# Side-chain replacements in a nanobody against a DUF4286 protein

The target was a bacterial DUF4286 family protein.

Target sequence: MPFIARFSFDVPFGKKPAALALCKSWHRLEATLGWPEARVLEGSIGAPESRLEFEYQVESLSDLESMWNKLDDPRVAAFMEEEGNDLAPFVVPASNRWQIFRIRS

Starting nanobody, numbered sequentially rather than by an antibody scheme: QVQLVESGGGSVQAGGSLRLSCAASGRTSGLKAMAWFRQAPGKERENVAVIILDGGSTYYAESVKGRFTISRDNAKNTVYLQMNSLKPEDTAVYYCAASRIGGSSSRYAFLYDYWGQGTQVTVSS

Co-folded model of the target and the binder:
Amino acid sequence: MPFIARFSFDVPFGKKPAALALCKSWHRLEATLGWPEARVLEGSIGAPESRLEFEYQVESLSDLESMWNKLDDPRVAAFMEEEGNDLAPFVVPASNRWQIFRIRS
Amino acid sequence: QVQLVESGGGSVQAGGSLRLSCAASGRTSGLKAMAWFRQAPGKERENVAVIILDGGSTYYAESVKGRFTISRDNAKNTVYLQMNSLKPEDTAVYYCAASRIGGSSSRYAFLYDYWGQGTQVTVSS
């Protein structure tokens, strides 16, 4: 039974272009970790303009747990330590969240 | 759906000790990690300690290793931070955080979905 795992956060005013560029680098790293490709959404009419959302489709909750456990790979720590790769400046504090949806149809 | 409440903050002289508590309530069964973060005035929020709820593995920032201990109550979703040999540099608001993602990467703030309101720790020289 497939699921959508959605990671979302708000970007501080004026930082969205740089945040999107960093997210492309993150998606390249994710591919080397075997993560599914993210569908990228940004807020428009009816959603906050500052909002970015990243949707990953997984086939099971155990696959989701395996996906998340790949963040333990040393390449993630190394990526985060490179200049400009820290995501924190681009995330409004406490705005980040994961939401998991079961696909019904 | 998860609420986190910190307690135990306060003022202490350098070299002293404090113990912080973080009680998690609500739908806690999916939590994989809990952590303490801190933020001093004019600085970014930084990880202090992490506990992986399955297995009890812990992780500490270099600046607090040997002085701070994170632990949990096995019967409850309560996490503690024992802070010994406190220094003025430890002065900050301390936040409890919880995540549905475990592992060493859980030291990164963006992996935490749930946050407490924070408790002030002040260490005077």

All structures and binding outcomes here were predicted computationally, and none was measured.

## 1. Y108I

Replacing Y108 in the nanobody's CDR3 loop with isoleucine gave a poorer predicted binder. The tyrosine had rested against M80 on a target helix. The variant could not be placed reliably, but a shorter, branched side chain may cover methionine less well than an aromatic ring does.

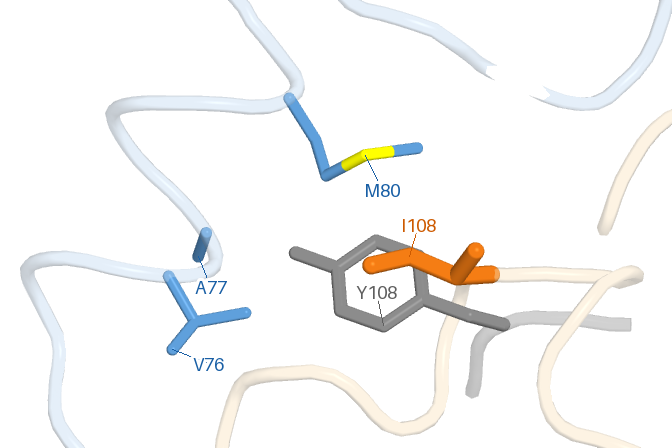
Y108I beside target V76, A77 and M80, with the old side chain in gray, the new one in orange and target residues in blue. Only one of the repeated predictions is pictured each time, with dashes for its possible hydrogen bonds; the text counts only contacts that most of the models share.

## 2. S104K

S104K, also in CDR3, left predicted binding about the same. Both residues hydrogen-bonded to target D72 through their backbone, and lysine formed no salt bridge with that aspartate. The starting sequence remained the working design.

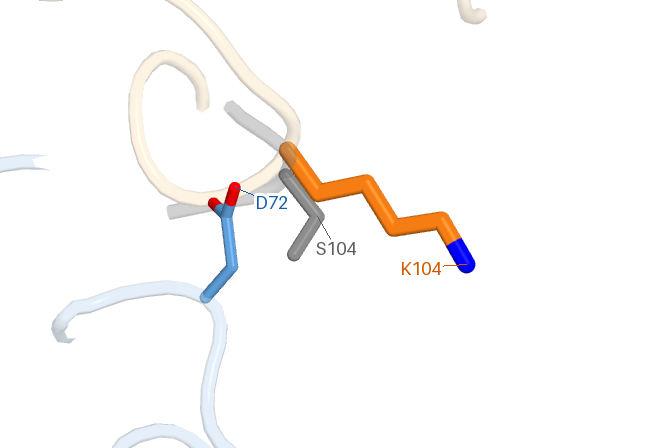
S104K near target D72.

## 3. Y112P

With Y112P in CDR3, the nanobody was expected to be a weaker binder. The backbone of Y112 had hydrogen-bonded to target N96. Proline lacks an amide hydrogen and restricts the backbone, so it may have disturbed that pairing, though the variant's pose was too uncertain to tell.

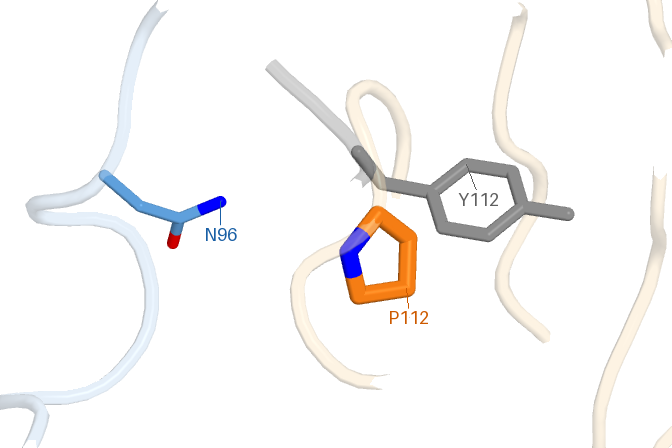
Y112P near target N96.

## 4. G102S

The CDR3 replacement G102S made no real difference to predicted binding and was not kept. Glycine only grazed target D72, and serine only grazed N69 and D72, apparently too lightly to matter.

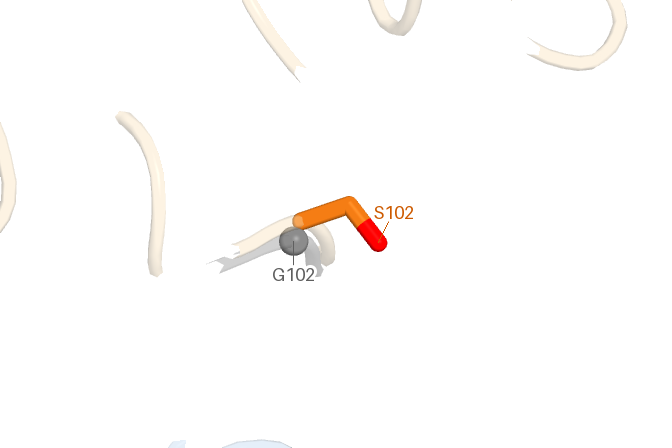
G102S, with no target residue close enough to be drawn.

## 5. S105G

S105G produced a poorer predicted binder. This CDR3 serine had nestled against target L71, hydrogen-bonded to its backbone, and used its own backbone to bond with D72. No trustworthy pose emerged for the variant. Glycine removes the side chain and adds flexibility, either of which could loosen the hold on this helix.

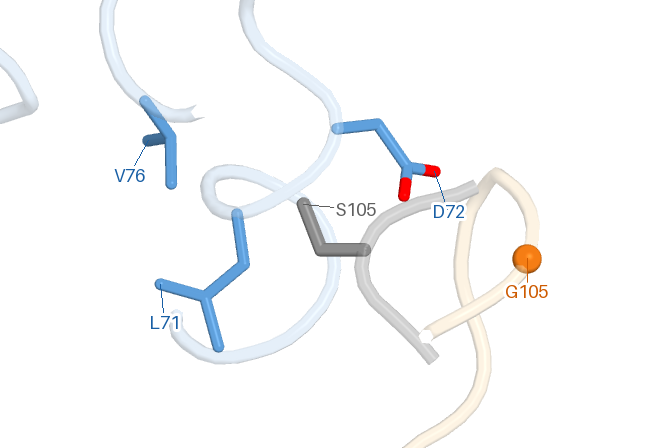
S105G laid onto the earlier design's pose, with target L71, D72 and V76.

## 6. F110E

The F110E variant was expected to be a much weaker binder. In CDR3, F110 had sat among target F7, W26, M80 and L87, with its backbone hydrogen-bonded to N96. Glutamate's placement was uncertain, but burying a charge in such a hydrophobic pocket would probably be costly.

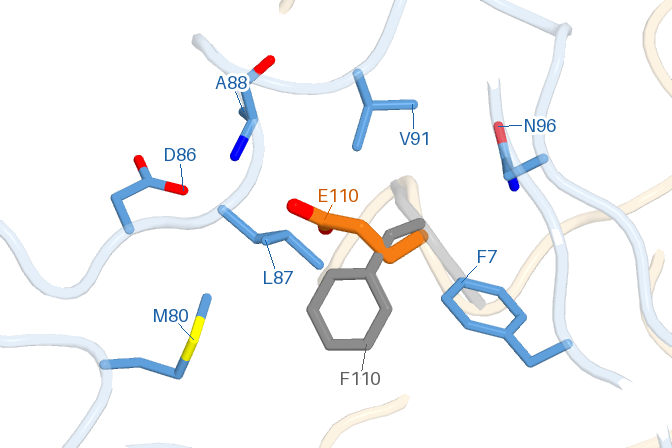
F110E laid onto the earlier design's pose, with target residues including F7, M80, L87 and N96.

## 7. G103T

G103T, in CDR3, gave a better predicted binder and became the working design. Where glycine had merely brushed target D72, threonine hydrogen-bonded to it and lay against N69. Its small, hydroxyl-bearing side chain seemed to suit this polar stretch of helix, and it may also have steadied the loop.

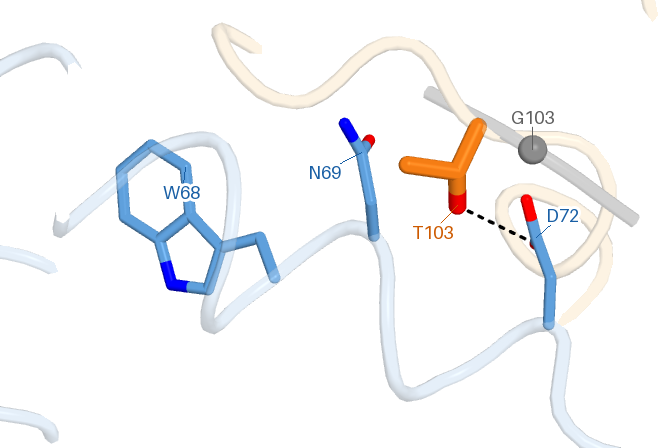
G103T with target W68, N69 and D72.

## 8. S104K with T103 present

On the new working design, S104K left predicted binding essentially unchanged. Here serine bonded to target D72 through both its backbone and its side chain. Lysine kept the backbone bond and exchanged the other for packing against D72, apparently an even trade. S104 stayed.

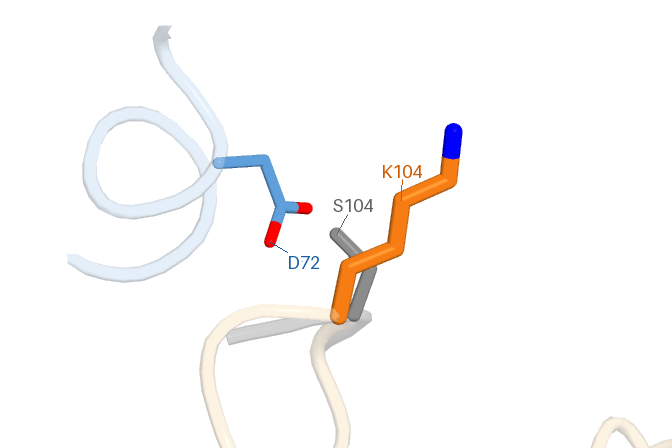
S104K beside target D72.

## 9. F110N

Asparagine in place of F110 made a far poorer predicted binder. The phenylalanine had been contacting target F7, W26 and L87, and the variant had no dependable pose. Because asparagine is neutral, charge alone seems unlikely to explain the losses at this position. Both it and glutamate took away a large nonpolar ring.

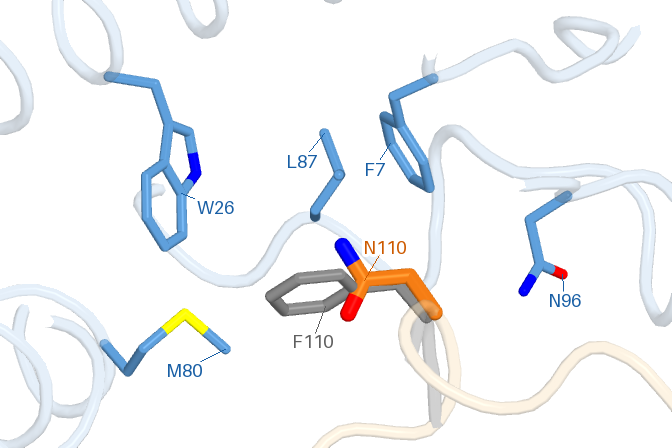
F110N laid onto the earlier design's pose, with target F7, W26, M80, L87 and N96.

## 10. F110W

F110W was expected to be a stronger binder and joined T103 in the working design. Tryptophan retained the contacts with target F7, W26 and L87 and the backbone bond to N96. It also reached M80, A88 and V91 and hydrogen-bonded to D86. The larger indole probably filled the pocket more fully while offering its NH to the aspartate.

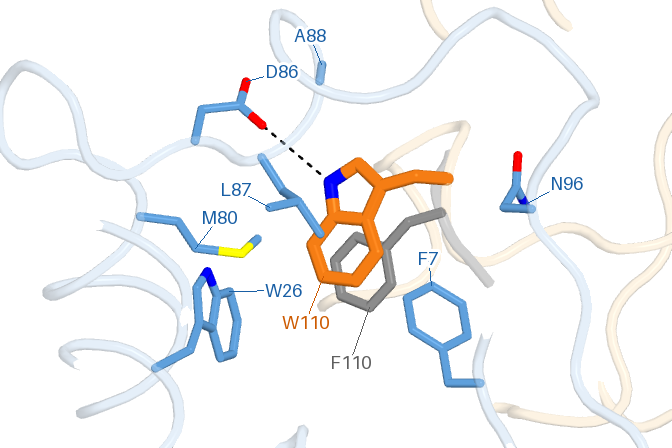
F110W among target residues including F7, W26, M80, D86 and L87.

## 11. S104Y

Predicted binding held roughly level with S104Y, so serine was retained. Tyrosine preserved the backbone bond to target D72 and leaned on that residue in place of serine's side-chain bond. Binder S105 gained contacts with target L71 and D72, and binder L111 with L71, without a net benefit. The similar results for three very different side chains suggested that the backbone did the main work here.

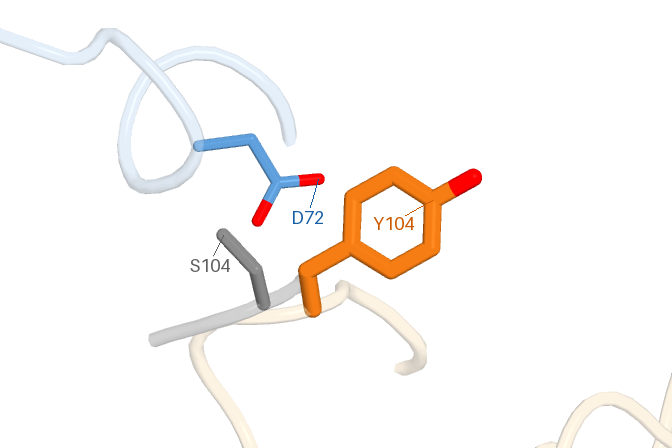
S104Y beside target D72.

## 12. R100T

The CDR3 replacement R100T yielded a poorer predicted binder. Arginine had stretched to W98 on a target strand, lying against it and hydrogen-bonding to its backbone. Threonine lost both interactions and only skimmed target W68, probably because it was too short to engage either tryptophan well.

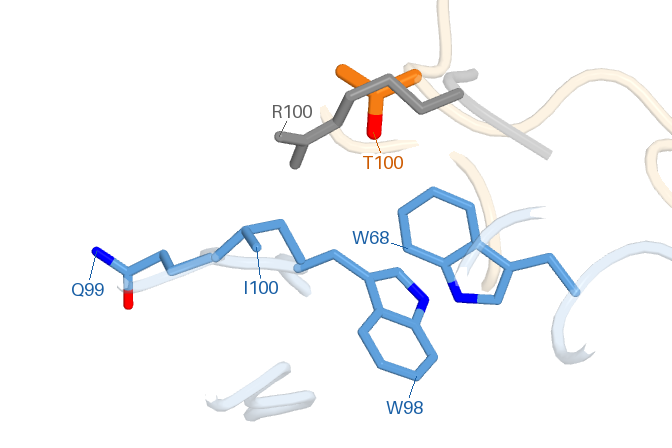
R100T with target W68, W98, Q99 and I100.

## 13. T103F

T103F was expected to be a weaker binder. Threonine had been sitting against target N69 and D72, whereas phenylalanine contacted W68, L71 and D72. Binder L111 gained contact with L71, but binder D113 lost its packing against target R97 and its bond to the W98 backbone. The bulky ring may have shifted CDR3 away from that strand.

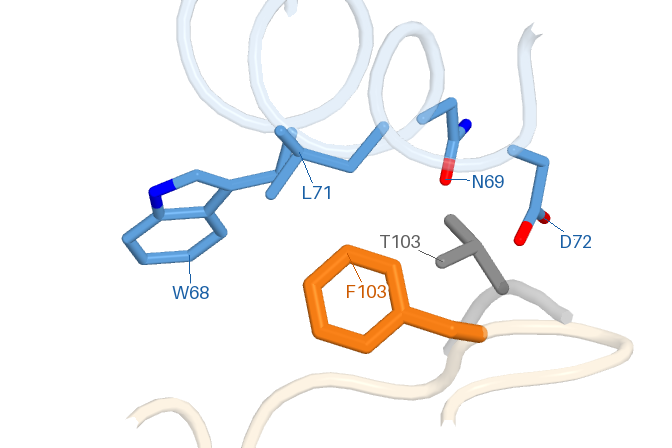
T103F with target W68, N69, L71 and D72.

## 14. R100Y

A better predicted binder came from R100Y, which was carried forward with T103 and W110. Tyrosine gave up arginine's interactions with target W98 and settled against W68 on the helix. Those W98 contacts therefore seemed replaceable, provided the side chain was large enough to make a substantial contact instead, as threonine had not.

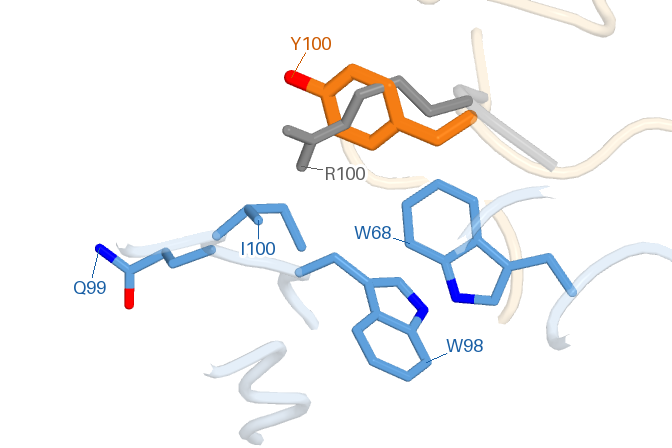
R100Y with target W68, W98, Q99 and I100.

## 15. D113E

D113E, in CDR3, gave a much poorer predicted binder. Like aspartate, glutamate lay against target R97 and hydrogen-bonded to the W98 backbone, so the local contacts did not explain the drop. Elsewhere, binder W110 gained contact with target F7, but the salt bridge from binder K32 to target E65 disappeared. Binder Y100 and I101 also lost target W68 and L71, respectively. The extra methylene may have pushed the nanobody out of position along the helix.

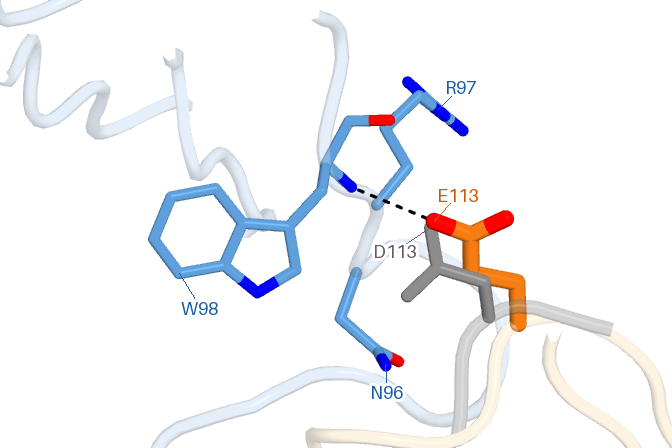
D113E with target N96, R97 and W98.

## 16. D113R

With D113R, the nanobody was expected to be a far weaker binder. Arginine still touched target R97, but brought like charges together and lost the bond to the W98 backbone. Binder Y100 separated from target W68, and I101 and T103 from L71. New contacts from binder S105 to L71 and W110 to F7 did not compensate. Repulsion probably contributed, although the glutamate result suggested that length also mattered.

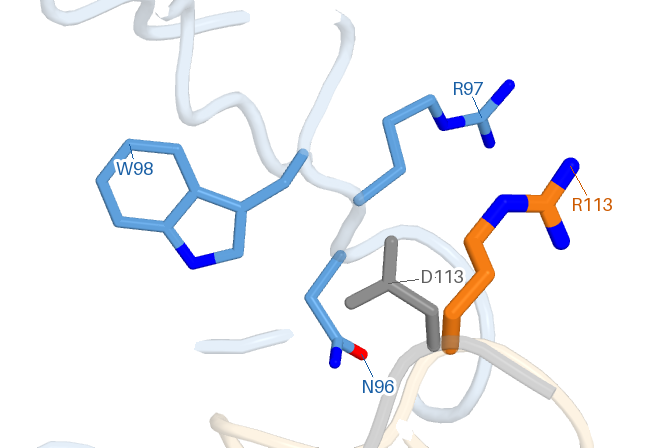
D113R with target N96, R97 and W98.

## The final design

The best design combined G103T, F110W and R100Y. It was a far better predicted binder than the start, with a confidently modelled interface.

Final sequence: QVQLVESGGGSVQAGGSLRLSCAASGRTSGLKAMAWFRQAPGKERENVAVIILDGGSTYYAESVKGRFTISRDNAKNTVYLQMNSLKPEDTAVYYCAASYIGTSSSRYAWLYDYWGQGTQVTVSS

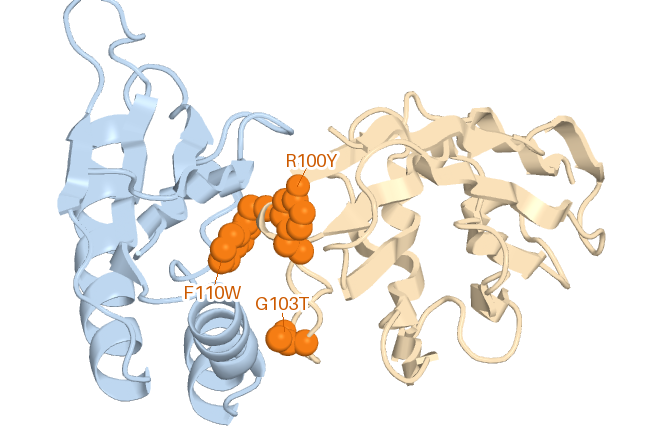
The final complex, with the target in pale blue, the nanobody in pale orange and the side chains changed from the start as orange spheres.

## What this target wants

The predictions favored an interface carried mostly by CDR3. Binder position 110 needed a large aromatic for the pocket around target W26, M80 and L87, ideally tryptophan, which also bonded to D86. Nearby, tyrosine was preferred to isoleucine at 108.

Along the target helix, the models favored tyrosine at 100 against W68, a compact threonine at 103 beside D72, and serine over glycine at 105. Binder positions 102 and 104 tolerated the replacements tried. At the target strand, position 113 did best with a short, acidic aspartate beside R97 and W98.

The final model also relied on binder I101 against target W68, L71 and W98, the salt bridge from K32 in CDR1 to E65, and framework W115 against A94. None of these binder residues was varied.

The predictions argued against small polar or charged residues at 110, a short side chain at 100 and a bulky ring at 103. They also disfavored proline at 112, whose backbone paired with target N96, and longer side chains at 113, even with the charge preserved.